A lone cysteine sits in the first helix of a DUF2780 domain-containing protein from Pseudovibrio, on a surface crowded with charged side chains. That surface was the target site for an antibody Fv, edited step by step. None of these antibodies was made or assayed, so every structure and binding effect here is a prediction.

The target: MHYLIDRLTCKMDISQEQAEAAVGALLSYIAKQLNAAEMQRIFDRFPRAKDLVSQAESHETSGLLGGLASPMSSPEPLLAALSEMTSKGLSIEEIQEVARETVDFARERVGDHSVEELLEKVPGLRQII

The starting Fv: VH: EVKLEESGGGLVQPGGSMKLSCATSGFTLSKAYMDWVRQSPEKGLEWVAEIDPFTEDVATYYAESVKGRFTISRDDSKRRVYLQMNTLRAEDTGIYYCTGIINGYAAPAYWGQGTLVTVSA VL: DVVMTQTPLSLPVSLGNQASISCRSSQSLQRGNAKSRLHWYLQKPGQSPKLLIYKVSKRFSGVPDRFSGSGSGTDFTLKISRVEAEDLGVYFCSQNEYRPYTFGSGTKLEIK

Folding the sequences together gives this model.
């Protein structure tokens, strides 16, 4: 995960904090679409991802105290992830670049087939990329 | 301020070997993609190799025309990038540039002045 | 491999006039909704290439606003709204979306 964060700050004019927040929000969105076994396989390959998801979920709780926040299978989780990233100062273009780089990073490590399987289970991720 | 300076070029016979060096400053080498690009009148600008620091094994990539003959490497403590060139051919003749992808551009934004490699019998 | 085709190869222009350079890729450089990694460089005689435009339309630091880039998919354009003597040289487009990274053959901008 630190390689992904460093890669993002190398290719994009964003801070380390913005990169961590964006990746965490993206991973938290993905985690809400997957079962525990599927998510554990991701954490086994990317151990630091768990920390980023935990950070992102704690911010969601803080940002949603005055409203309803549900991780259920509604389209709202995608909008929540986008809102979190824009609240950290990322433009839509920067969010699309983060998503692209995150998927490329994963593809390089686990291969095209695993990434395509993930994209089938998380169809909203294709809308971001 | 980012600075790149190539050295080590010169005249070499076909089948020979040569090692190019790129001195870097103004950035953290382990946080940059570094590439070699060459230029000749016949082929124009041609990407040669890249070193990706964002992998545990420090992945390297090569143009098909140089794969197996050229090796890109780096030494972070010396702030240098290298291109080892073996089994040189006439078509390897050109000006070799060190380039860097750093500082958020996602493009080779910084180029050295180049070093000339001439492969001639 | 992605082949980058530039037209014209030579572009004579009067100072103060507009110049337009075309770059076409042999396959789409669009990956989802992210900006394509299509870039433009200027190489003046005796110098290395200098980045002008990155990711289709973004100007590199210090590049005047008379330089603009546009396009998508396979078709990209560099425009210079008012050519100055400092703009003369060879212009290259480049992609680093797909390895091997590739460059156009160049467009020589010269005085008419």

Numbering runs sequentially along each chain rather than following an antibody scheme. Antibody residues carry VH or VL, and all others belong to the target. Each step was compared with the reference, the best design up to that point.

The first step changed VH Ile101 to Phe and VH Ile102 to Gly, and predicted affinity was far lower. Both CDR-H3 isoleucines had only grazed Cys10, and the variant found no reliable binding pose. Such light contacts hardly explain the loss; a bulky ring beside a flexible glycine may have reshaped the loop.

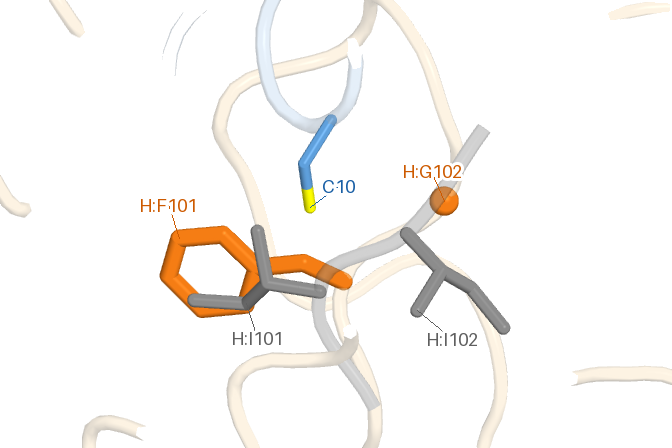
VH Ile101 to Phe and VH Ile102 to Gly near Cys10, with old side chains in gray, new ones in orange and target residues in blue. In every panel, a dashed line is a polar contact in that particular model; the discussion ignores those that don't recur across predictions.

VH Gly104 to Arg left predicted affinity about the same. The CDR-H3 backbone kept its hydrogen bond to the backbone of Cys10, while the arginine lay against Met12 and Asp13 and formed a salt bridge with the latter. The cost of desolvating and ordering a long side chain may have offset these contacts. The starting design remained the reference.

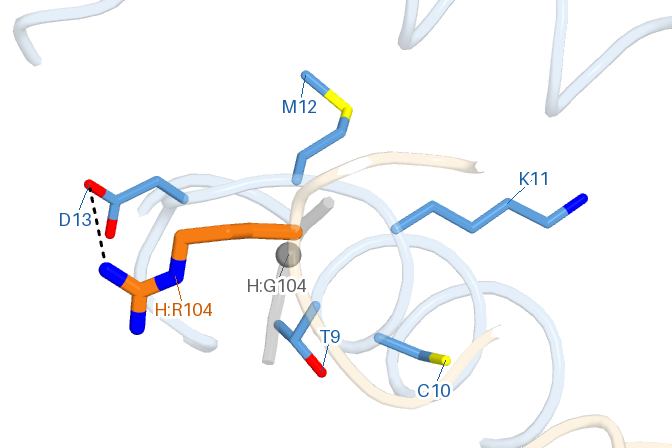
VH Gly104 to Arg beside Cys10, Met12 and Asp13.

Combining VH Phe54 to Trp, VL Arg31 to Thr and VL Glu97 to Asp was disfavored by the calculation. VH Phe54, in CDR-H2, had rested on Asp6, Arg7 and Cys10. VL Arg31 had formed a salt bridge with Asp104, and VL Glu97 with Arg100. The variant's pose was uncertain, so a larger ring, a lost charge or a shorter acid could each have been responsible.

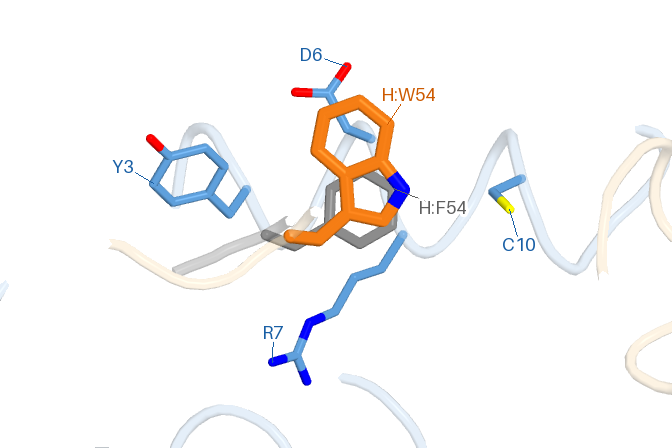
VH Phe54 to Trp with Tyr3, Asp6, Arg7 and Cys10.

VH Tyr33 to Pro was predicted to be very harmful. This CDR-H1 tyrosine had hydrogen-bonded to Arg7 and packed against Cys10 and Lys11, and without it no convincing complex emerged. Proline lacks both the aromatic face and the hydroxyl, and may also have strained the backbone.

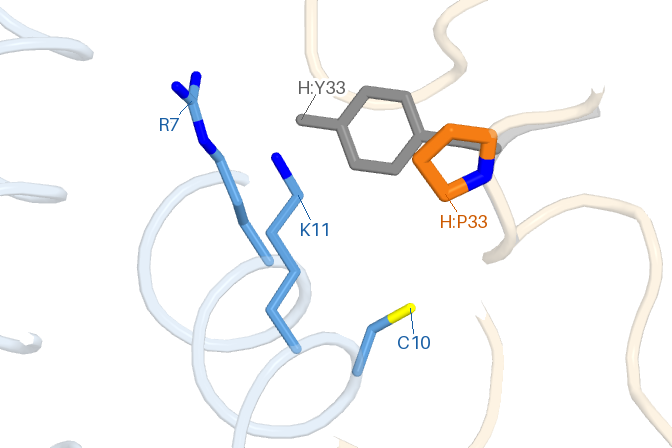
VH Tyr33 to Pro facing Arg7, Cys10 and Lys11.

With VL Asn33 to Glu and VL Lys35 to Ile, predicted affinity increased. In CDR-L1, VL Glu33 gave up the asparagine's hydrogen bonds to the backbones of Gln127 and Ile129, but stayed against Gln96 and bonded to it through its own backbone. VL Ile35 kept the packing on Glu93 and added a backbone hydrogen bond to Arg100. In CDR-L2, VL Lys55 gained a salt bridge with the target's Glu97. The loops seem to have settled differently against this helix, though neither edit can be credited alone. The variant became the reference.

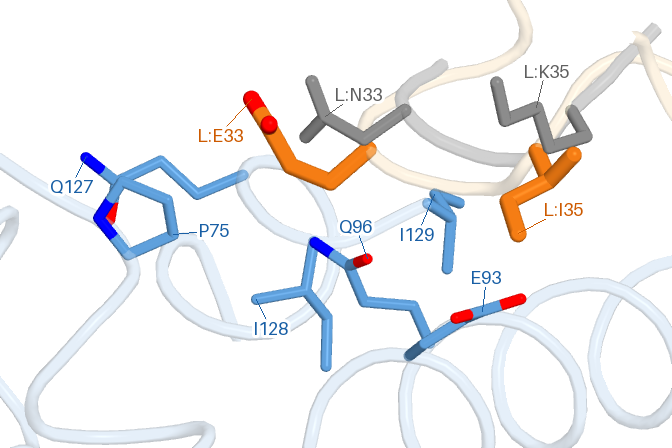
VL Asn33 to Glu and VL Lys35 to Ile near Glu93, Gln96, Gln127 and Ile129.

A variant with VL Glu33 to Asp, VL Lys58 to Asn and VL Glu97 to Ala underperformed badly in silico. It could not be placed on the target with confidence. The edits shortened the side chain lying on Gln96 and removed the charges through which VL Lys58 had paired with Glu93 and VL Glu97 with Arg100. Losing those salt bridges together is a plausible cause.

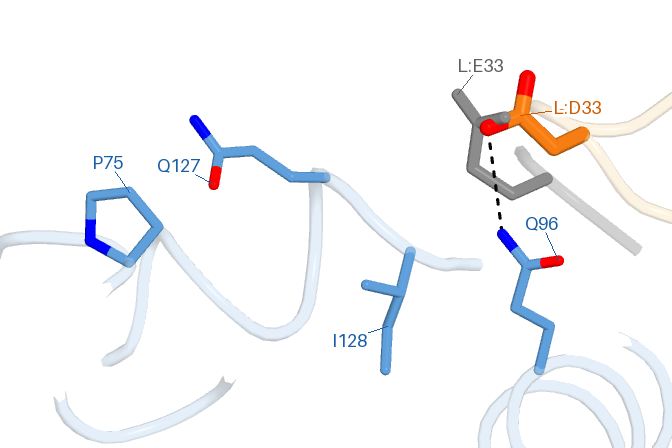
VL Glu33 to Asp with Pro75, Gln96, Gln127 and Ile128.

VH Phe54 to Gln together with VL Arg37 to Asp sharply decreased predicted affinity. VH Phe54 had covered Tyr3, Asp6, Arg7 and Cys10, a surface that polar glutamine would probably fit less well. VL Arg37 had formed a salt bridge with Glu101, despite the nearby positive charges of Lys11 and Arg100, and aspartate would put acid beside acid. No dependable pose was available to confirm either idea.

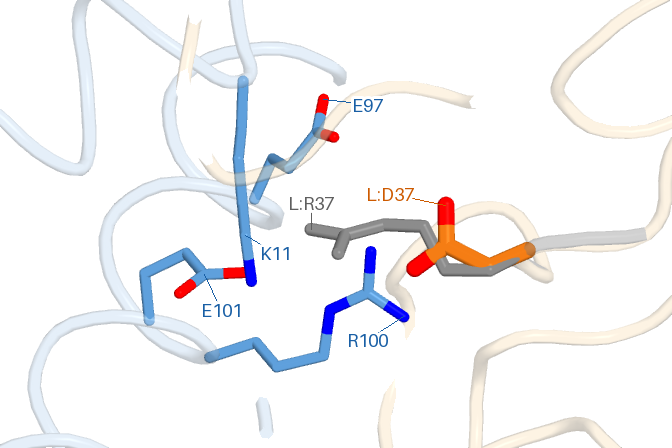
VL Arg37 to Asp, overlaid on the earlier design's pose, with Lys11, Glu97, Arg100 and Glu101.

The calculation strongly disfavored VL Gly32 to Arg paired with VL Lys55 to His. VL Gly32 had made a backbone-to-backbone hydrogen bond with Ile129, where an arginine might not fit. Histidine, shorter and mostly neutral, was unlikely to preserve the salt bridge from VL Lys55 to the target's Glu97. Here too the binding pose was unresolved.

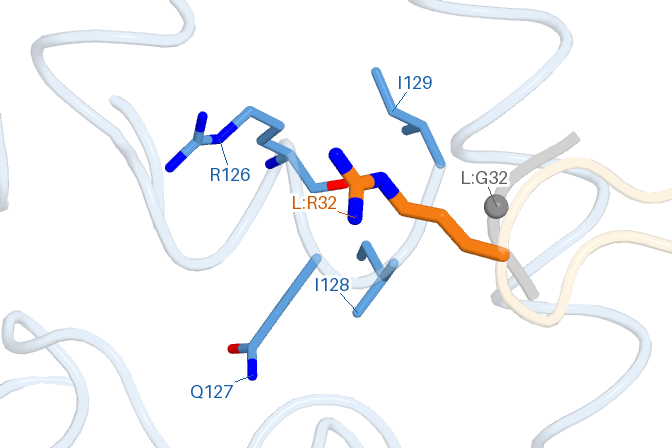
VL Gly32 to Arg, overlaid on the earlier design's pose, beside Arg126, Gln127, Ile128 and Ile129.

VH Tyr33 to Arg, VL Arg37 to Ile and VL Lys55 to Glu gave much lower predicted affinity. The ring that had met Arg7, Cys10 and Lys11 became a positive charge, Glu101 lost its partner, and the lysine that had paired with the target's Glu97 became an acid. With no trustworthy pose, mismatched charges are only a likely explanation.

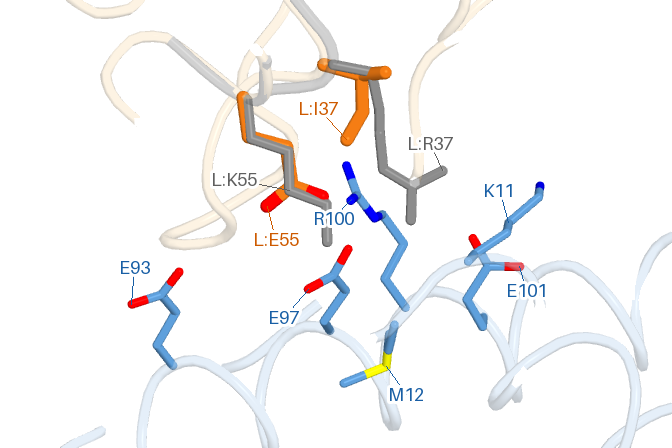
VL Arg37 to Ile and VL Lys55 to Glu, overlaid on the earlier design's pose, near Glu93, Glu97, Arg100 and Glu101.

VH Asn103 to Tyr, VH Gly104 to Lys and VL Glu33 to Ile were together predicted to be harmless, with no clear gain. VH Tyr103 merely brushed Cys10, as the asparagine had. VH Lys104 behaved like the earlier arginine, keeping the backbone bond to Cys10 and reaching Met12 and Asp13. VL Ile33 packed against Leu79 and Gln96 but lost the backbone hydrogen bond, and VL Arg37 no longer rested on Arg100. The reference was unchanged.

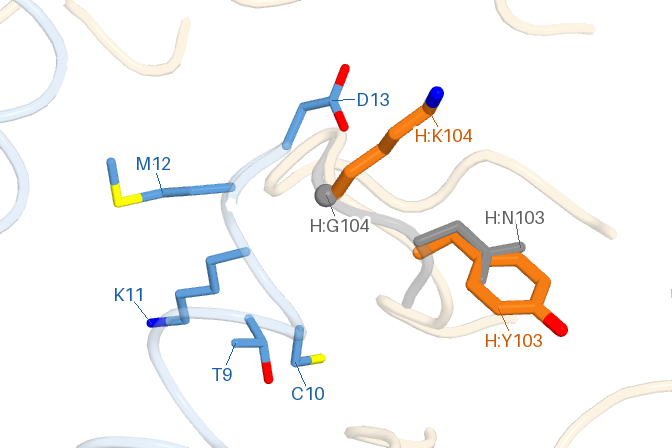
VH Gly104 to Lys and VH Asn103 to Tyr near Cys10, Met12 and Asp13.

VH Tyr105 to Lys outperformed the reference in silico. The tyrosine had scarcely reached Cys10 and Lys11, and the lysine only skimmed those residues and Asp13. The new contacts appeared elsewhere: VH Ile101 packed on Lys11, VH Gly104 formed a backbone-to-backbone hydrogen bond with Asp13, and VL Lys55 gained a salt bridge with Glu93. The benefit may therefore have been indirect, with CDR-H3 seating better once the ring was gone. This edit was carried forward.

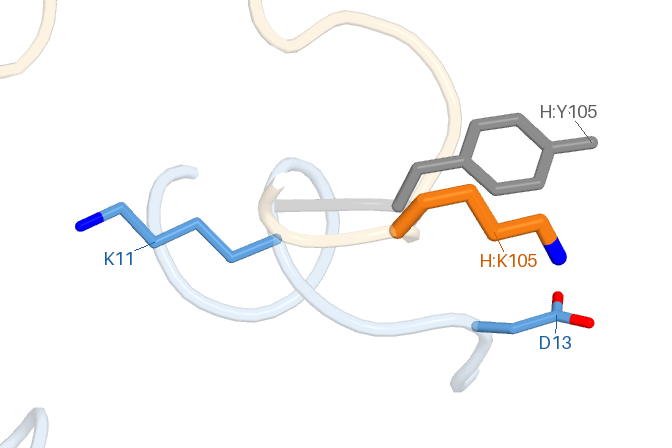
VH Tyr105 to Lys with Lys11 and Asp13.

After VH Thr55 to Tyr, predicted affinity was essentially unchanged. The CDR-H2 threonine had hardly met Tyr3 and Arg109, whereas the tyrosine hydrogen-bonded to Glu108 and lay against Arg109. Meanwhile VL Glu33 lost its backbone bond to Gln96, perhaps cancelling the gain. The reference stayed as it was.

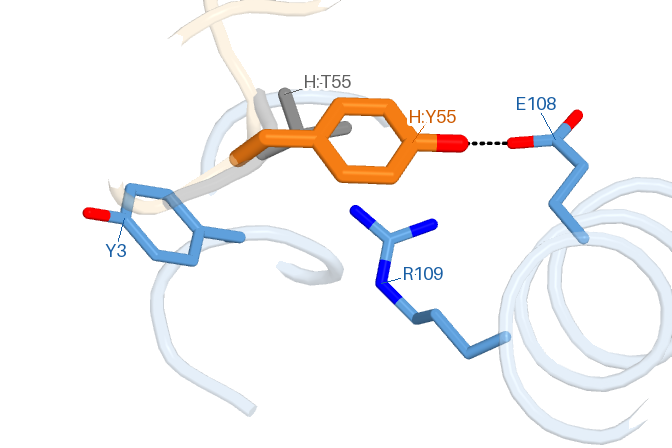
VH Thr55 to Tyr among Tyr3, Glu108 and Arg109.

VH Thr55 to Tyr, this time with VH Ala106 to Tyr and VL Ile35 to Pro, was favored by the calculation. VH Ala106 had contacted only Lys11. Its replacement kept that packing and backbone bond, extended across Met12, Glu97 and Glu101, and hydrogen-bonded to Glu101. VH Tyr55 again engaged Glu108 and Arg109, and VL Pro35 still sat on Glu93.

Nearby, VH Asp52 traded an unfavorable approach to Glu108 for a salt bridge with Arg7, and VH Lys105 bonded to the backbone of Lys11. The backbone bonds from VH Gly104 to Asp13 and VL Glu33 to Gln96 were lost. Since VH Tyr55 alone had been neutral, the broad reach of VH Tyr106 is a tempting explanation, but it was never tried in isolation. All three edits entered the reference.

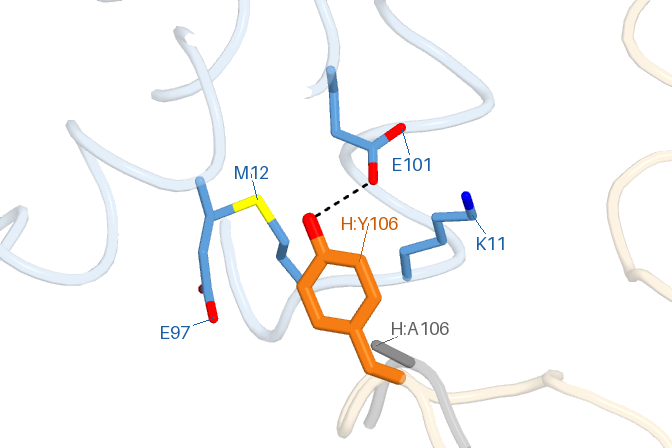
VH Ala106 to Tyr with Lys11, Met12, Glu97 and Glu101.

VH Ser30 to Asn with VH Met34 to Ile made little difference to predicted affinity. Neither CDR-H1 position had lasting contact with the target before or after, and the edits were not kept.

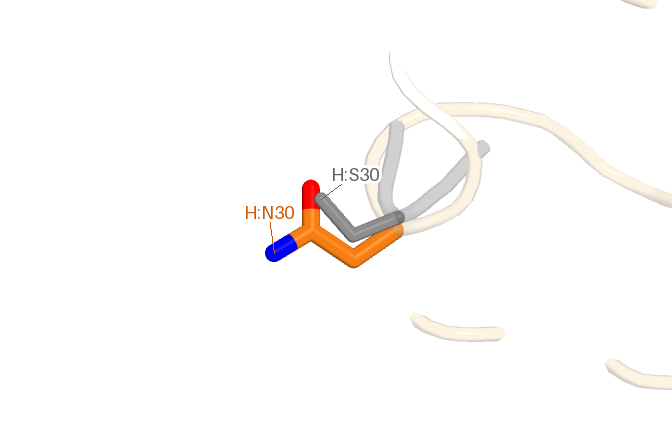
VH Ser30 to Asn, with no target residue close enough to be drawn.

The best design overall carried VH Thr55 to Tyr, VH Tyr105 to Lys, VH Ala106 to Tyr, VL Asn33 to Glu and VL Lys35 to Pro. Its predicted affinity was far higher than that of the start, and its interface was modelled with confidence, including a salt bridge from VH Lys105 to Asp13.

Its sequence: VH: EVKLEESGGGLVQPGGSMKLSCATSGFTLSKAYMDWVRQSPEKGLEWVAEIDPFYEDVATYYAESVKGRFTISRDDSKRRVYLQMNTLRAEDTGIYYCTGIINGKYAPAYWGQGTLVTVSA VL: DVVMTQTPLSLPVSLGNQASISCRSSQSLQRGEAPSRLHWYLQKPGQSPKLLIYKVSKRFSGVPDRFSGSGSGTDFTLKISRVEAEDLGVYFCSQNEYRPYTFGSGTKLEIK

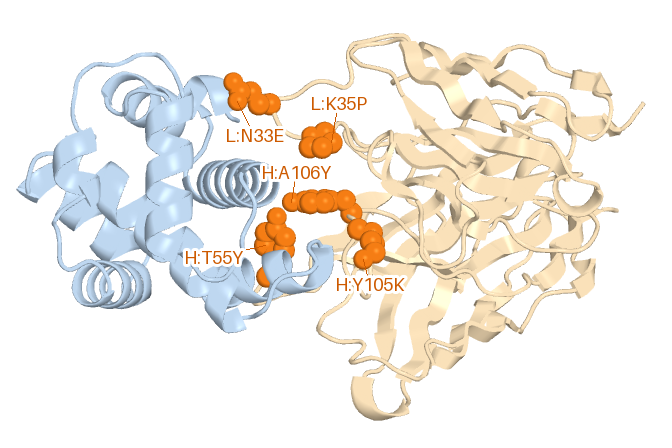
The final complex, with the target in pale blue, the Fv in pale orange and side chains that differ from the start as orange spheres.

For this target, the predictions favored aromatic rings around the cysteine: VH Tyr33 against Arg7, Cys10 and Lys11, and VH Phe54 along the same helix. They favored a CDR-H3 whose backbone bonded to Cys10 and Lys11, with lysine at VH 105 and, as part of a combined change, tyrosine at VH 106 reaching toward Glu101.

On the light chain, the favored designs matched charges: VL Lys55 and VL Lys58 for the target's Glu93 and Glu97, VL Arg37 for Glu101, VL Arg31 for Asp104, and VL Glu97 for Arg100. VH 104, VL 33 and VL 35 appeared more permissive. The predictions argued against proline at VH 33 and, on the evidence of combined edits, against replacing VH Phe54, disturbing VH Ile101 and VH Ile102, or removing or reversing those paired charges.